Side-chain swaps in an antibody Fv against bacterial acylphosphatase

The binder covered a surface of bacterial acylphosphatase made up of a helix, the loop leading into it, neighbouring loops and the strand near the C-terminus.

Target sequence: MSQDAEFRRYQVSGRVQGVFFRVSTAERASSLGLSGRVKNLANGRVEIVAFGDPDKLGLLEAWLHQGPPSARVDSVTAEEISAESAGDLVPGRFLAC

Starting Fv: VH: EVQLVQSGAEVKKPGASVKVSCKASGYTFTDYFIHWVRQAPGQGLEWIGGIVPDNGKAFYRRKFQGRVTMTADTSTSTVYMELSSLRSEDTAVYYCARTLDGGETPAYWGQGTLVTVSS VL: DVQVTQSPSSLSASVGDRVTITCRSSESGINGYEYREVSWYLHKPGKAPQLLIYEVSNRLSGVPDRFSGSGSGTDFTLTISSLQPEDFATYYCQQLLSRTWTFGQGTKVEIK

Here is the predicted structure of the unmutated complex.
Amino acid sequence: MSQDAEFRRYQVSGRVQGVFFRVSTAERASSLGLSGRVKNLANGRVEIVAFGDPDKLGLLEAWLHQGPPSARVDSVTAEEISAESAGDLVPGRFLAC
Amino acid sequence: EVQLVQSGAEVKKPGASVKVSCKASGYTFTDYFIHWVRQAPGQGLEWIGGIVPDNGKAFYRRKFQGRVTMTADTSTSTVYMELSSLRSEDTAVYYCARTLDGGETPAYWGQGTLVTVSS
Amino acid sequence: DVQVTQSPSSLSASVGDRVTITCRSSESGINGYEYREVSWYLHKPGKAPQLLIYEVSNRLSGVPDRFSGSGSGTDFTLTISSLQPEDFATYYCQQLLSRTWTFGQGTKVEIK
């Protein structure tokens, strides 16, 4: 059987909005073959919901701790979530919302 | 109220450099990206690049790489764009623009600075 | 470089007409991602560009509701439902693609 793909939610805090975080995340996640979305939250954080190979999700998570050069990342939280909690994702797409 | 006030018009000869300033007020200067955009006569808008004032990191469209430098002075809340090796096709109105809250969209524009490059 | 193409480049219209302008990226299918940082500007000679629509479909506060934005994937649209005299201007879309902000070439809306 294939290794099961996972859904994960990340939240990134710091100076992470208005610094190209969403577009950089979408580009990185797409290059890793991940599906999902990234958006700015009202509390100043960036939220990522991603689906795909756990190894690739790990690579994305590692990158999120760095972020784009314009960002200052203070913390990244990560959790595995259900497909229901992830909501509507389009396979093969990563959307910046 | 967000305001971006640019330096006055410039006339330059080919081969010279020009440095345009953009002084920001009415918000926390270091929290927002500043774009630079130009419009040559009879042409459309062209993104040149931009700068993160918090850390001074600048991003340039490839065609300007090597000729443009953007800097920020947080003590005066001012960003600068310097364009070197000027050519007649660099004649344009140059705008600075601050992003929207929570995004990267250019939203608050300076009044523009006419740079004329002529022999 | 990634290019953004608007259609049409110019049009003539009358007050009250419905106007539709489209915006398409030249290289949007290279990656598997879709970024919805798409905005629309109105620009008149001697004035700074004026933001109308951001993030595809969000109207900036104070922009009349006759302006609307839509689209997905690589194709985006600005619609003016009933053209007014103050709407004769050049319109630009702008997209963030491959870490570059790219404007379309502009669409001049002229009085017929």

All structures and binding effects described here were computed, not measured. Numbering runs sequentially along each chain, and residues without a heavy-chain or light-chain label belong to the target. Each candidate was built on the best design so far and compared with it, and only improvements were carried forward.

The predicted grip of the light-chain Arg36Asn variant neither tightened nor loosened. Both side chains only grazed Ala96 from CDR-L1, so there was apparently little to lose.

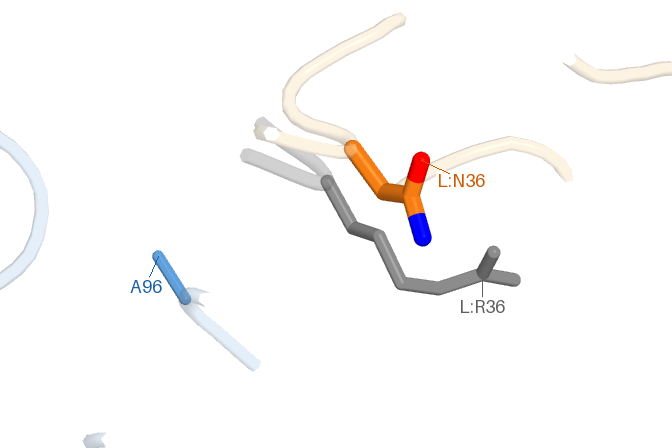
Light-chain Arg36Asn beside Ala96, with the old side chain gray, the new one orange and the target blue. Each close-up shows one of several predicted models, with close polar atoms joined by dashes; the text follows the consensus of the predictions, so the two can differ.

Binding was modelled for light-chain Glu55Asp, which neither helped nor hurt. The shorter acid in CDR-L2 kept the salt bridge to Arg22, and some heavy-chain contacts fell away without evident cost.

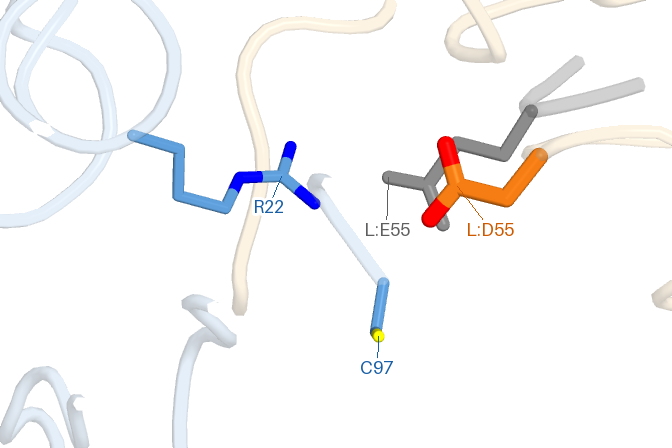
Light-chain Glu55Asp with target Arg22 and Cys97.

There was reason to expect that light-chain Tyr33Val made binding stronger. The tyrosine in CDR-L1 had rested on Ala26, whereas valine lay against both Ala26 and Glu27, and light-chain Tyr35 gained a hydrogen bond to Glu27. A compact side chain probably let the loop settle better against the helix. The swap was kept.

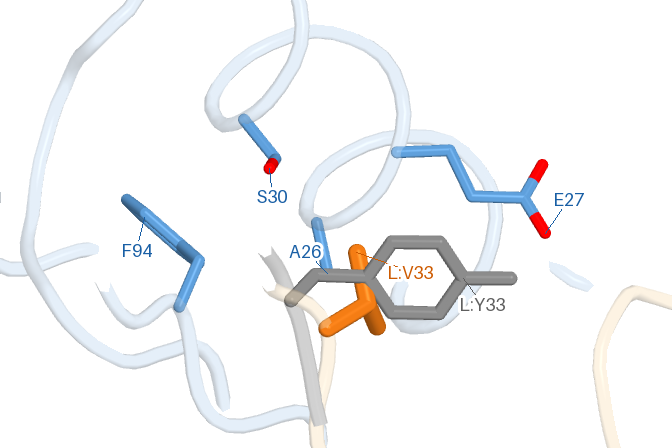
Light-chain Tyr33Val with target Ala26, Glu27, Ser30 and Phe94.

With heavy-chain Asn55Trp, the computed grip stayed about the same. Tryptophan preserved the hydrogen bond from CDR-H2 to the Pro69 backbone and added packing against Pro69 and Ser70. The contacts did not explain why this brought no gain.

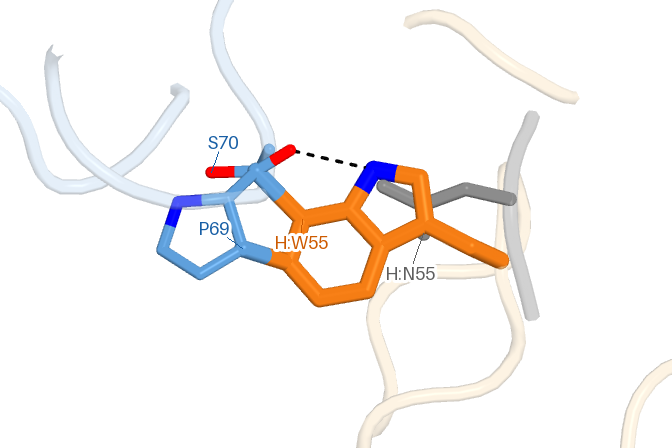
Heavy-chain Asn55Trp with target Pro69 and Ser70.

When light-chain Glu55Tyr was evaluated, it neither helped nor hurt predicted binding. The salt bridge to Arg22 became a hydrogen bond, and other light-chain contacts with Arg93, Ala96 and Val23 were lost. A polar partner for Arg22 seemed sufficient here, charged or not.

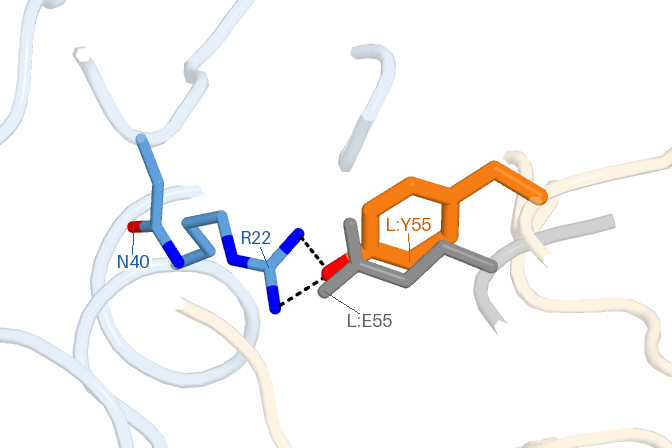
Light-chain Glu55Tyr with target Arg22 and Asn40.

Heavy-chain Glu104Tyr was expected to make binding far weaker. The glutamate in CDR-H3 had hydrogen-bonded to the backbone of Gly18, Val19 and Phe20 while forming a salt bridge with Arg22. A carboxylate suits such a cradle of backbone amides, and a bulky neutral ring presumably could not replace it. The variant could not be placed reliably on the target, so its contacts were unknown.

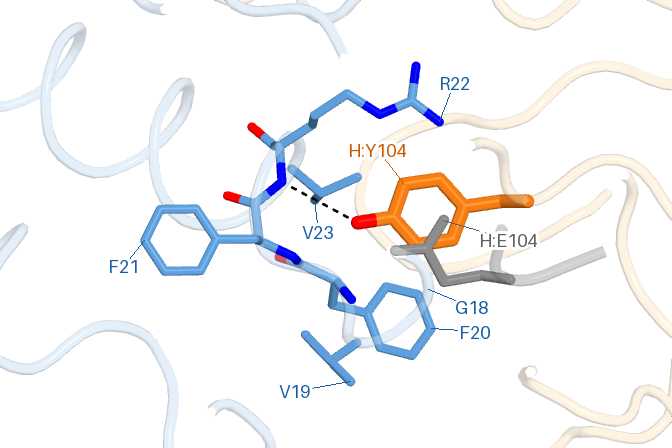
Heavy-chain Glu104Tyr with the target stretch from Gly18 to Val23.

The modelled hold of the light-chain Arg99His variant was neither tighter nor looser. In CDR-L3, histidine kept the hydrogen bond to Ser24 and leaned on Phe20, but gave up the salt bridge to Glu27. A new hydrogen bond from light-chain Ser98 to Glu27 may have compensated.

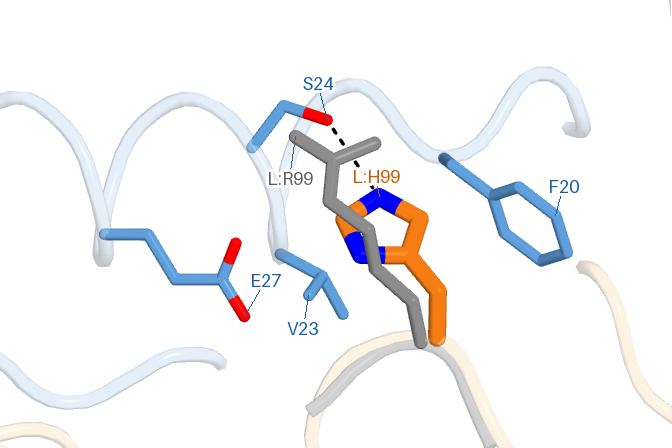
Light-chain Arg99His with target Phe20, Val23, Ser24 and Glu27.

Binding was computed for light-chain Tyr35Trp, and the swap hurt it. The CDR-L1 tyrosine had covered Val23 and hydrogen-bonded to Glu27. Tryptophan spread across Arg22, Val23 and Ala96 but lost that bond, and light-chain Leu96 lost touch with Val23. Broader packing apparently did not repay the missing polar contact.

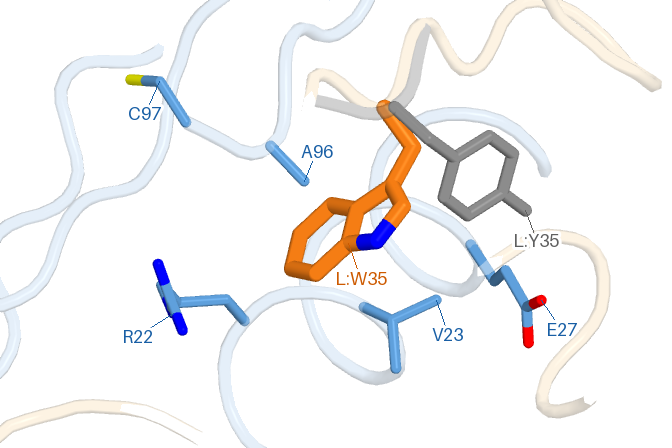
Light-chain Tyr35Trp with target Arg22, Val23, Glu27 and Ala96.

There was reason to expect much weaker binding from light-chain Leu96Ser. The leucine in CDR-L3 had sat against Phe20 and Val23, a hydrophobic patch that a small polar serine would cover poorly. That remained an inference, since the variant gave no trustworthy model of the complex.

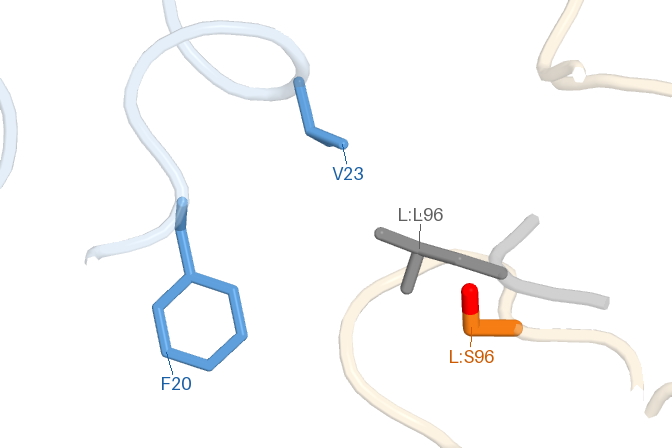
Light-chain Leu96Ser with target Phe20 and Val23.

The predicted grip of the light-chain Tyr35Lys variant loosened sharply. Lysine could in principle pair with Glu27, but it has no ring to lay over Val23, and no dependable arrangement emerged to inspect. Taken with the tryptophan result, this suggested that the site needed both tyrosine's ring and its hydroxyl.

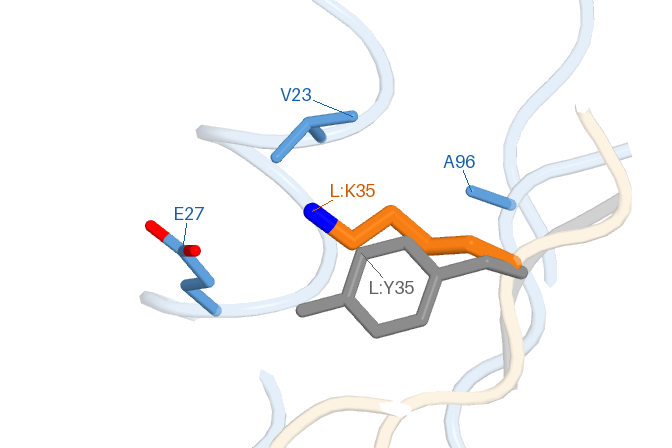
Light-chain Tyr35Lys with target Val23, Glu27 and Ala96.

Binding was modelled for heavy-chain Val52Phe, which helped greatly. Valine in CDR-H2 had reached only Ser70, while phenylalanine also met Val19 and Phe20, probably filling hydrophobic space between two target loops. Hydrogen bonds appeared from the heavy-chain Thr30 backbone to Arg15 and from heavy-chain Asn55 to Ser70, although light-chain Leu96 slipped off Val23. This candidate became the best design so far.

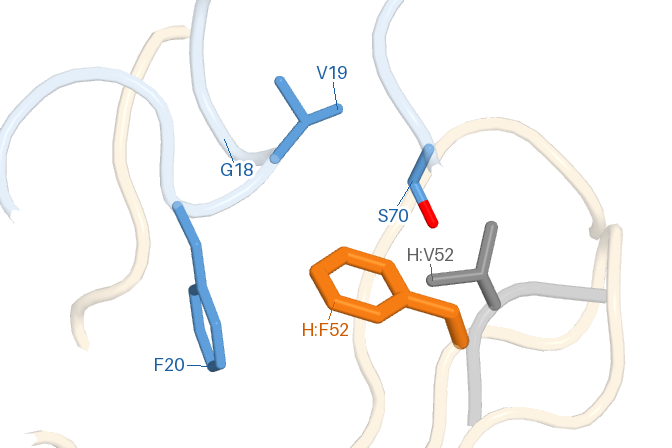
Heavy-chain Val52Phe with target Gly18, Val19, Phe20 and Ser70.

Heavy-chain Glu104Thr was expected to weaken binding. Threonine still touched Gly18 and Phe20, but made neither the backbone hydrogen bonds nor the salt bridge to Arg22. Because the packing survived, the loss pointed to the carboxylate as the important feature.

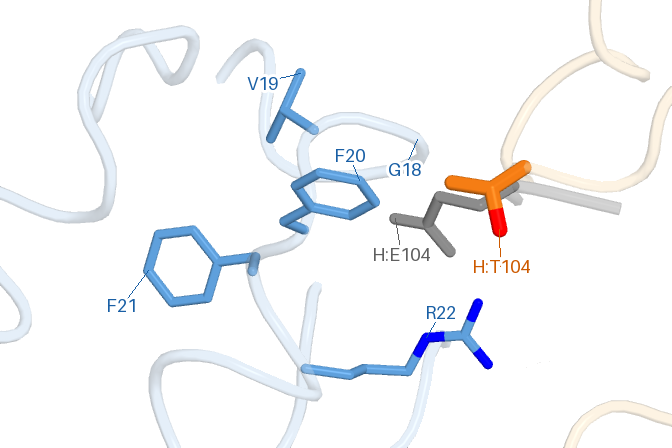
Heavy-chain Glu104Thr with the target stretch from Gly18 to Arg22.

With light-chain Arg99Thr, the computed grip was essentially unchanged. Threonine traded arginine's contacts with Val23, Ser24 and Glu27 for packing against Phe20. As with histidine, light-chain Ser98 picked up Glu27, which may explain why the salt bridge was dispensable.

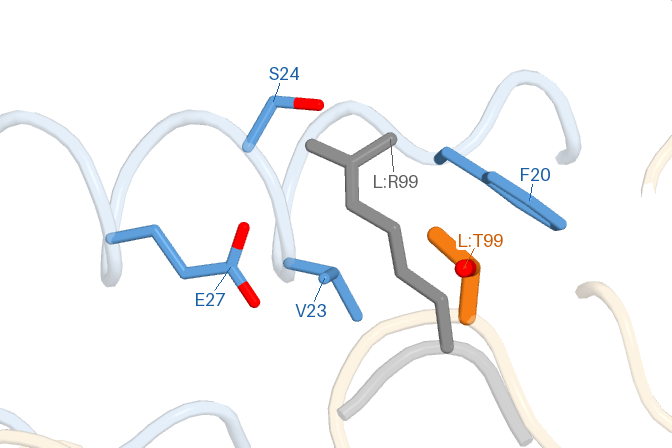
Light-chain Arg99Thr with target Phe20, Val23, Ser24 and Glu27.

On evaluation, light-chain Glu37Phe helped predicted binding. This CDR-L1 position exchanged a salt bridge to Arg22 for packing against Arg22, Ala96 and Cys97. Arg22 still had heavy-chain Glu104 and light-chain Glu55 as partners, so a ring was plausibly worth more than another acid. Heavy-chain Asp54 gained a hydrogen bond to Ser70 and light-chain Ser98 one to Glu27, while heavy-chain Thr30 lost its bond to Arg15. The swap was carried forward.

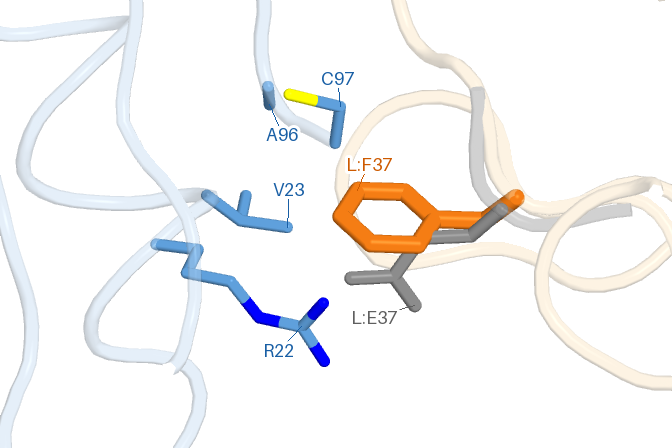
Light-chain Glu37Phe with target Arg22, Val23, Ala96 and Cys97.

There was reason to expect that heavy-chain Gly102Tyr left binding neither stronger nor weaker. The CDR-H3 backbone kept its hydrogen bond to Asn40, and the new ring lay against Gln17. Elsewhere, gains and losses around Val19, Phe20 and Ser70 may have cancelled.

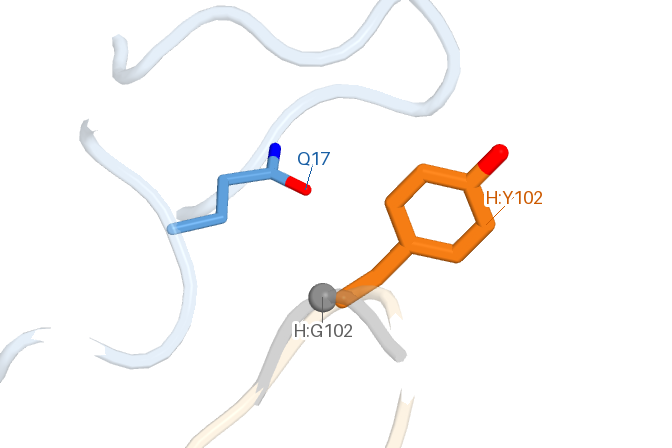
Heavy-chain Gly102Tyr with target Gln17.

The modelled grip of the heavy-chain Gly102Gln variant neither tightened nor loosened. Glutamine retained the backbone bond to Asn40 and added hydrogen bonds to Gln17 and the Ala42 backbone. Such bonds may only have replaced those the groups would otherwise make with water.

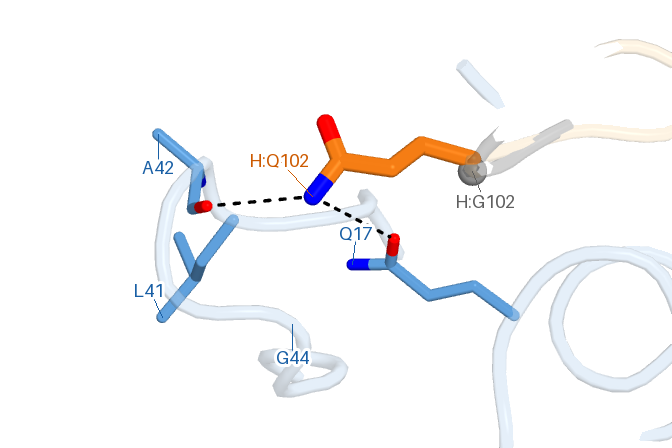
Heavy-chain Gly102Gln with target Gln17, Leu41, Ala42 and Gly44.

The best design overall combined heavy-chain Val52Phe with light-chain Tyr33Val and Glu37Phe. It was predicted to bind far better than the starting Fv, and its interface was modelled with confidence.

Final Fv: VH: EVQLVQSGAEVKKPGASVKVSCKASGYTFTDYFIHWVRQAPGQGLEWIGGIFPDNGKAFYRRKFQGRVTMTADTSTSTVYMELSSLRSEDTAVYYCARTLDGGETPAYWGQGTLVTVSS VL: DVQVTQSPSSLSASVGDRVTITCRSSESGINGVEYRFVSWYLHKPGKAPQLLIYEVSNRLSGVPDRFSGSGSGTDFTLTISSLQPEDFATYYCQQLLSRTWTFGQGTKVEIK

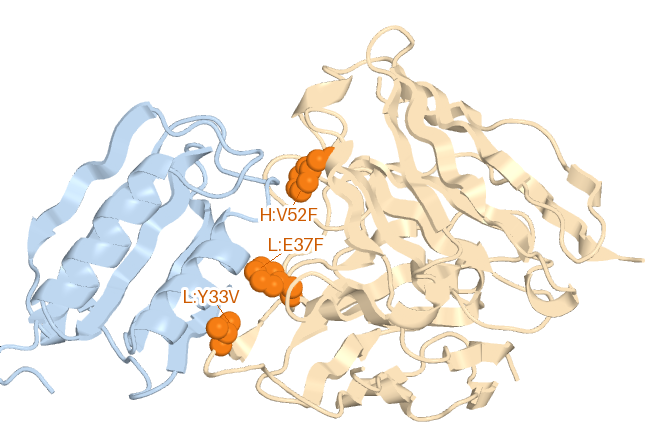
The final complex, with the target pale blue, the binder pale orange and the side chains that differ from the start as orange spheres.

Against this target, the predictions favored a glutamate at heavy-chain 104, where it engaged Arg22 and the backbone from Gly18 to Phe20. Around that anchor they favored well-fitted hydrophobic side chains: phenylalanine at heavy-chain 52 against Val19, Phe20 and Ser70, phenylalanine at light-chain 37 between Arg22 and the target's C-terminus, and a compact valine at light-chain 33 on the helix. Tyrosine was preferred at light-chain 35, spanning Val23 and Glu27. Leucine was preferred at light-chain 96, although its direct contacts did not persist in the final model and so may not explain its value.

The swaps to avoid, by the same predictions, were those that removed the acid at heavy-chain 104, put tryptophan or lysine at light-chain 35, or placed a small polar residue at light-chain 96. Heavy-chain 55 and 102 and light-chain 36, 55 and 99 tolerated the replacements tried, but none of those improved predicted binding, even when it added contacts.